Designing a minibinder against myotrophin

The target was myotrophin from Dinophyceae: MDKVAKQLDKGTDINVQDCMGETPLFWAVTGEAVDYLVREGAEIEHRNSLCGCSAFYKFASQGQHKTLKALARHLKKAGVLDKYVDEASSITQRSPLHAAAHNGFVHTVKELLSMGADKDMQDYLGKTALDLARNRGFEEVLRC

The starting binder was: MDKEAKAIYIAFLLWRKKSQKQFKELRKKAKNKKGYEMLEDIDDEMYKDMRKEFEKLLKELEK

All structures and binding changes described here were predicted by a computational model, not observed.

The first step changed the binder's L to D at position 13 and M to W at position 50. By the model's reckoning, this variant bound more weakly than its parent, the best design so far. L13, in the first helix, had touched target V16, and M50, in the second, target W27. The variant could not be placed reliably, so either the new charge or the added bulk may have interfered.

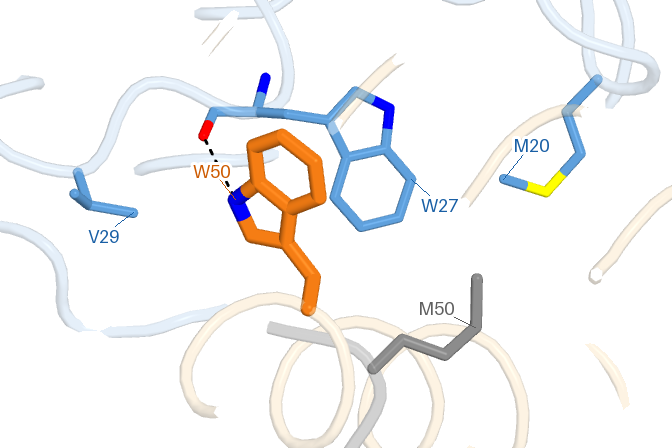
M to W at position 50 near target M20, W27 and V29, with the old side chain gray, the new one orange and target residues blue. Each close-up shows one of several predicted models, with close polar atoms joined by dashes; the text follows the consensus of the predictions, so the two can differ.

After E to Y at position 4 and R to D at position 16, predicted affinity fell. E4 had rested on target Y36, while R16 had hydrogen-bonded to the backbone of target Q17 and lain against D18. No dependable structure emerged, but an aspartate beside target D18 could have been repelled.

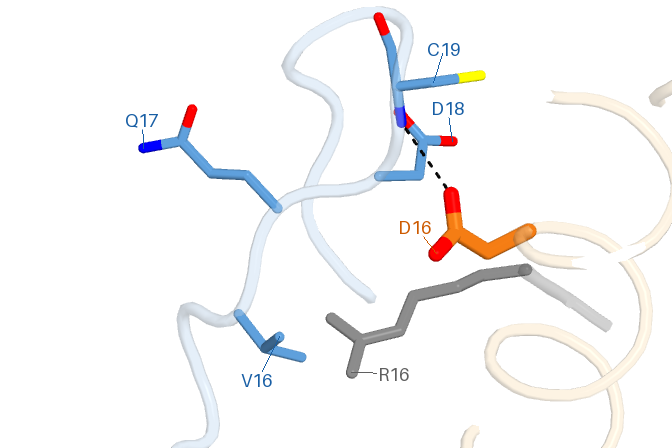
R to D at position 16, with target V16, Q17, D18 and C19.

When M to F at position 50 and L to Q at position 58 were introduced, the modelled complex was weaker, its geometry uncertain. L58 had only grazed target V29. Flexible methionine may fit against target W27 better than a ring does, though neither aromatic replacement was tested alone.

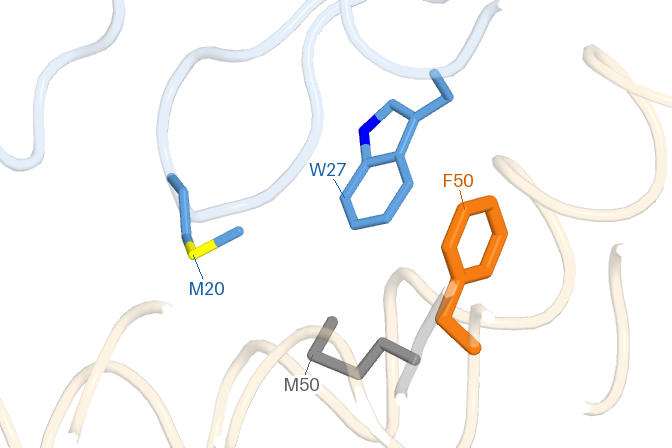
M to F at position 50, with target M20 and W27.

With D to A at position 2, the model judged binding about equal to the parent's. Alanine stayed on target Y36 but gave up a salt bridge to R39 and a backbone hydrogen bond to E40. Removing the repulsion from target E40 may have offset these losses. The starting design remained the parent.

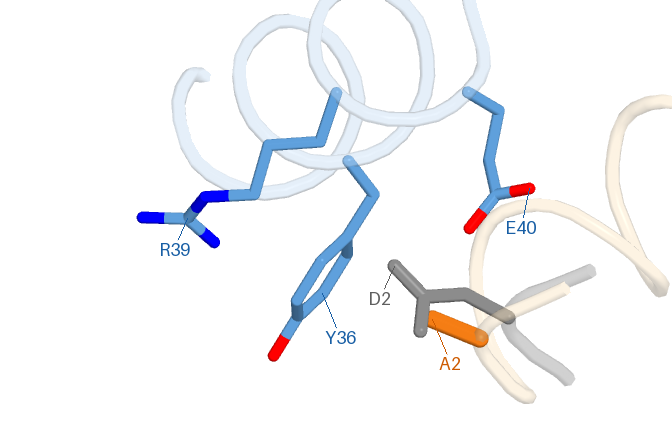
D to A at position 2, with target Y36, R39 and E40.

After Q to K at position 20 and F to Y at position 23, the binder showed a predicted gain in affinity. K20 had less contact with target C19 than glutamine had. Y23 kept the ring's packing on target C19 and M20, lost L50, and added a hydrogen bond to D18, a plausible source of the gain. Both changes were carried forward.

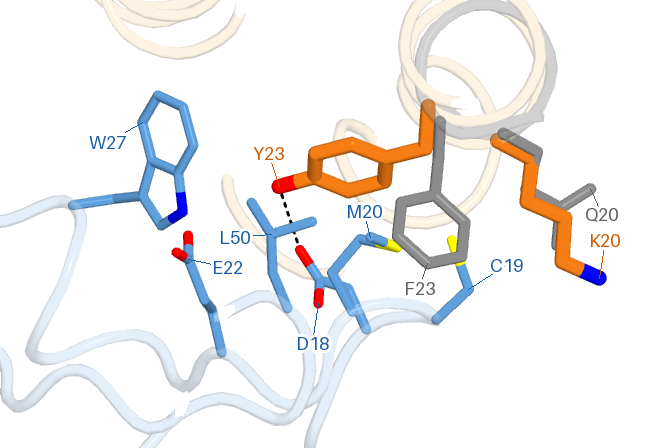
F to Y at position 23 and Q to K at position 20, with target D18, C19, M20, E22, W27 and L50.

The next step brought I to P at position 10 and Y to K at position 36, and the computed complex was tighter. P10 met target V4 instead of L8, while K36 kept target I91 but lost Y124. Binder E4 gained a hydrogen bond to the backbone of target V29, so the first helix may have reseated. Both changes were kept, their separate contributions unknown.

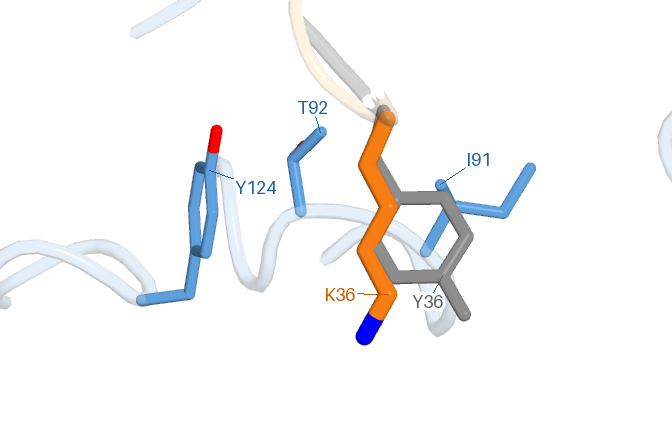
Y to K at position 36, with target I91, T92 and Y124.

By the model's reckoning, K to P at position 36 gave a binder as good as the parent. Proline packed against target I91 and Y124, and binder E40 and D43 formed salt bridges to target R94 and K58. These extra contacts brought no clear benefit, and lysine stayed.

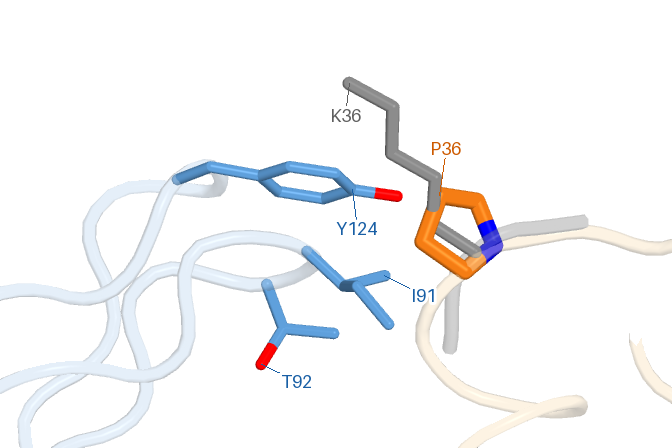
K to P at position 36, with target I91, T92 and Y124.

After E to D at position 40 and Y to P at position 47, predicted affinity dropped sharply. E40 had hydrogen-bonded to target S89 and T92. Y47 had bonded to target E22 and packed against W27, K58 and Q62. The variant had no trustworthy placement, but the shorter aspartate might not reach its partners, and proline removes the aromatic ring and tends to break a helix.

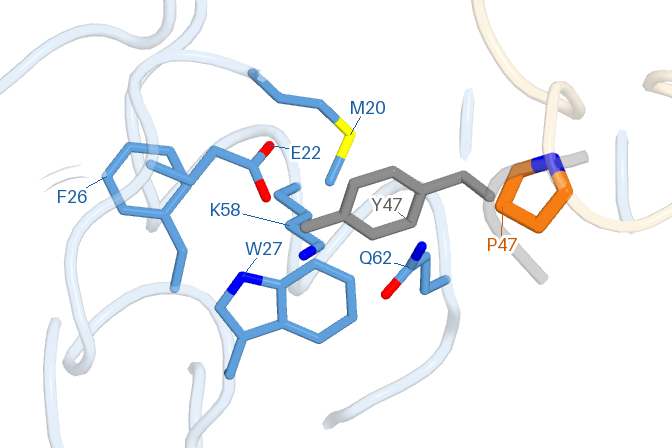
Y to P at position 47, with target M20, E22, F26, W27, K58 and Q62.

When M to F at position 1 and R to K at position 27 were introduced, modelled binding was essentially no different. F1 spread beyond target Y36 to E32, D35 and R39, and K27 reached target M20. Binder E4, however, lost its hydrogen bonds to target V29 and T30, perhaps cancelling any gain. Neither change was retained.

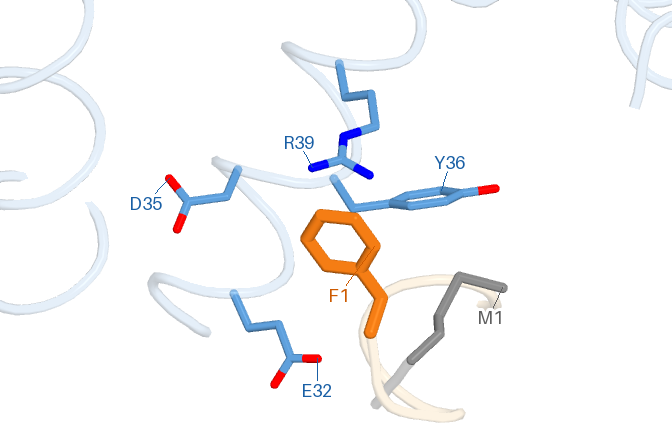
M to F at position 1, with target E32, D35, Y36 and R39.

The following step combined E to F at position 4, A to R at position 5 and Y to F at position 9. The model rated this a far weaker binder. F4 lost glutamate's hydrogen bonds to target V29 and T30, and R5 brought positive charge near target R39. F9 kept most of its packing but, lacking a hydroxyl, lost the bond to the backbone of target D13. Any of these could have contributed.

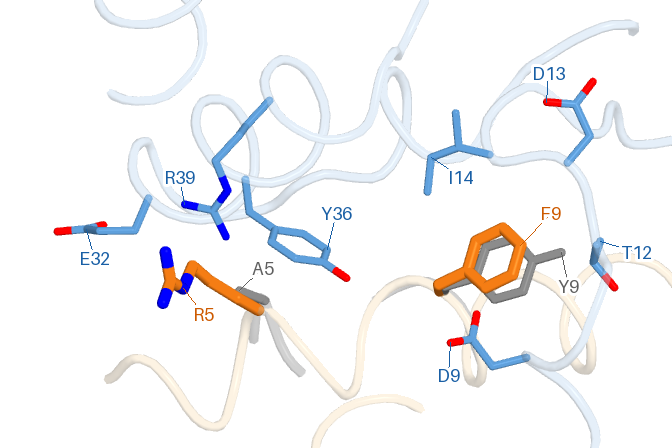
Y to F at position 9 and A to R at position 5, with target D9, T12, D13, I14, E32, Y36 and R39.

After D to I at position 43, predicted affinity rose. Aspartate had made no lasting contact, whereas isoleucine lightly touched target L50 and I91. Binder Y23 also settled onto target L50, and binder L39 and E40 onto I91. A nonpolar side chain probably let the helices sit more closely against this hydrophobic patch. This variant became the parent.

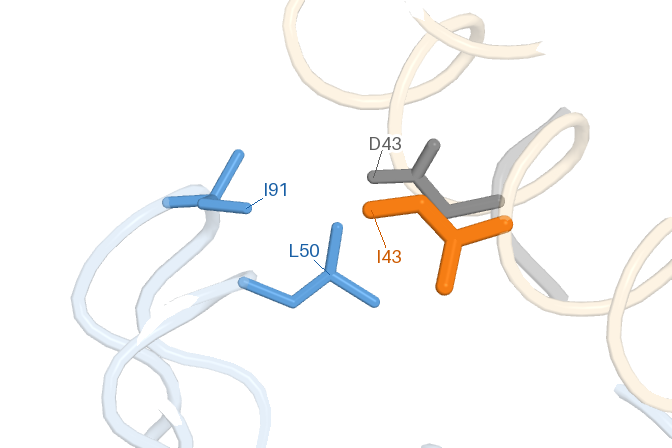
D to I at position 43, with target L50 and I91.

When M to S at position 1, K to P at position 36 and E to A at position 37 were introduced, the computed complex was tighter. S1 left target Y36, and P36 covered target I91 and Y124 as lysine now did. A37 traded a salt bridge with target R94 for packing on Y124. Proline alone had been neutral earlier, which hints at the other changes or the combination. All three were carried forward.

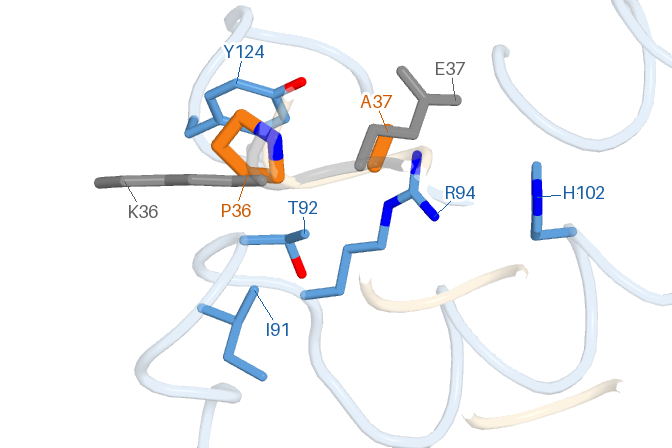
E to A at position 37 and K to P at position 36, with target I91, T92, R94, H102 and Y124.

Next came Y to M at position 9, K to P at position 20 and Y to R at position 47. By the model's reckoning, the variant bound far more weakly, and its position was unresolved. It lacked the tyrosines that had hydrogen-bonded to target D13 and E22 and packed around them. R47 might also have been repelled by target K58, and P20 might have distorted the first helix.

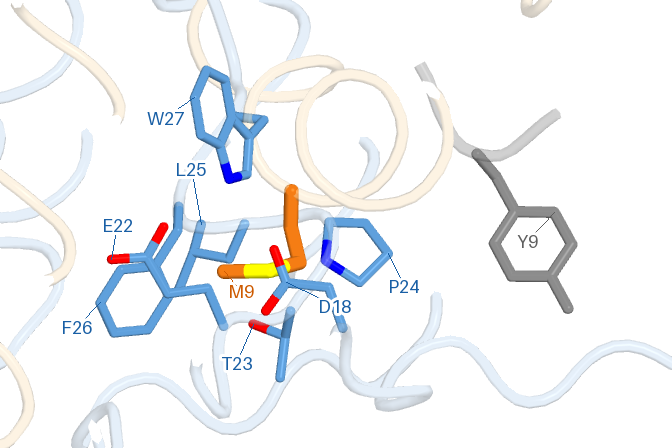
Y to M at position 9, with the variant laid onto the earlier design's pose and target D18, E22, T23, P24, L25, F26 and W27 drawn.

After K to R at position 6, expected affinity was on a par with the parent's. Both long, positive side chains lay against target Y36, apparently interchangeably. Lysine was retained.

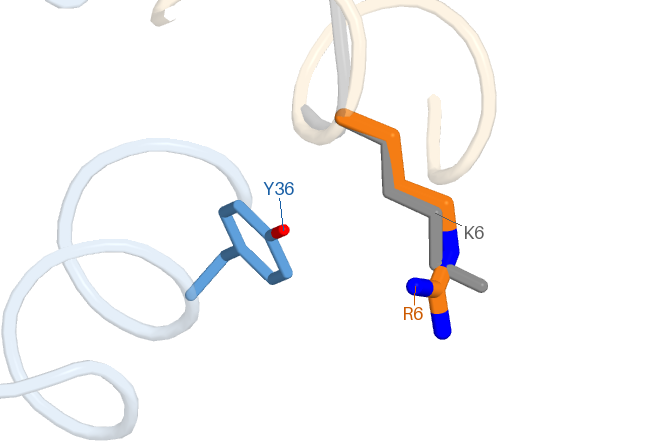
K to R at position 6, with target Y36.

When F to Y at position 12 and R to Q at position 16 were introduced, the predicted complex was weaker. Y12 kept much of phenylalanine's packing and added hydrogen bonds to the backbone of target D18 and E22. Q16 kept the bond to target Q17 but lost V16. Burying a hydroxyl may have cost more than its bonds returned, or the positive charge near target D18 may have been missed.

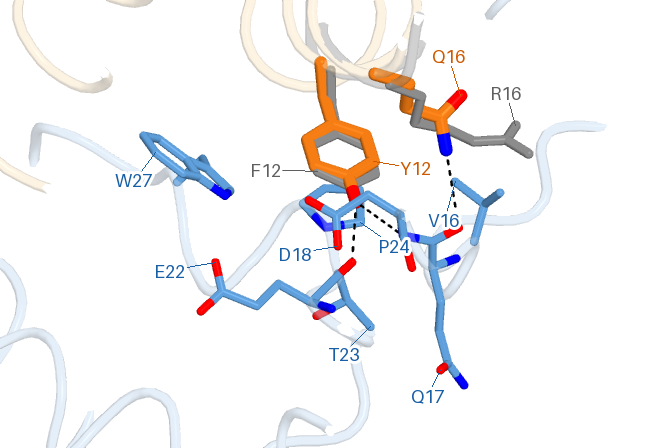
F to Y at position 12 and R to Q at position 16, with target V16, Q17, D18, E22, T23, P24 and W27.

With D to A at position 2 and S to N at position 19, the model judged binding comparable to the parent's. A2 only brushed target E32. N19 hydrogen-bonded to target D18, which serine had scarcely reached, but the bond brought no evident gain. Neither change was kept.

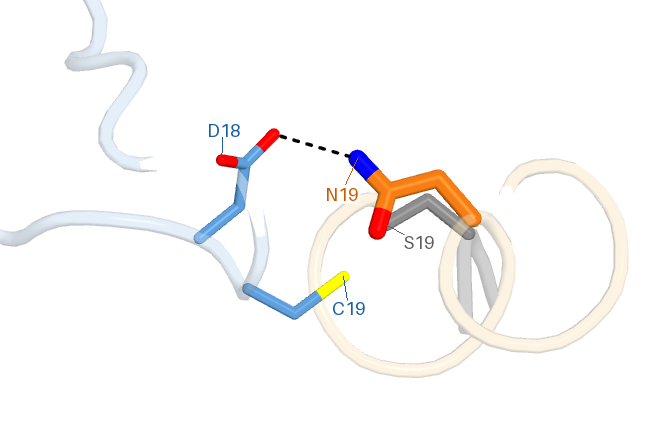
S to N at position 19, with target D18 and C19.

The best design came from the twelfth step and was predicted, with a confidently modelled interface, to bind far better than the start: SDKEAKAIYPAFLLWRKKSKKQYKELRKKAKNKKGPAMLEDIIDEMYKDMRKEFEKLLKELEK

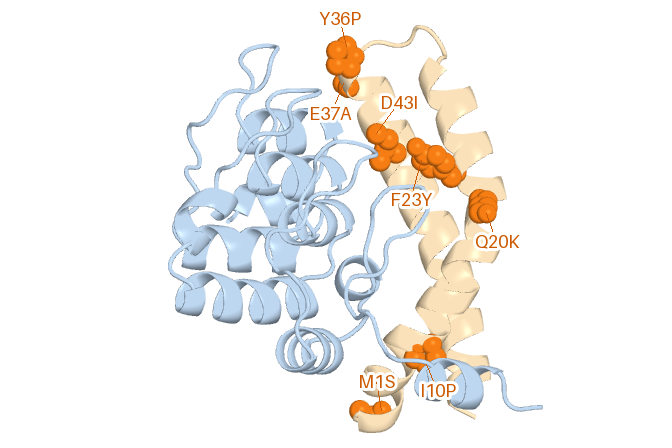
The final complex, with the target pale blue, the binder pale orange and side chains that differ from the start as orange spheres.

On this target, the predictions favor an aromatic core with well-placed hydrogen bonds. In the binder's first helix, that means Y9 bonded to the backbone of target D13, F12 against target P24 and W27, R16 beside target Q17 and D18, and Y23 on target C19 and M20. In the second, it means Y47 between target E22, W27 and K58, flexible M50 on target W27, and E40, D41 and D44 bonding to target T92, H102 and N103. Nonpolar residues at binder positions 36, 37 and 43 suited the surface formed by target L50, I91 and Y124, although only I43 gave a predicted gain by itself.

The predictions argue against replacing the binder's tyrosines at 9 and 47, removing the positive charge at 16, putting a ring at 50 or placing arginine near target R39, though each was tried only alongside other changes. They give little reason to chase extra contacts at binder positions 1 and 19, where more contact came without a computed gain in binding.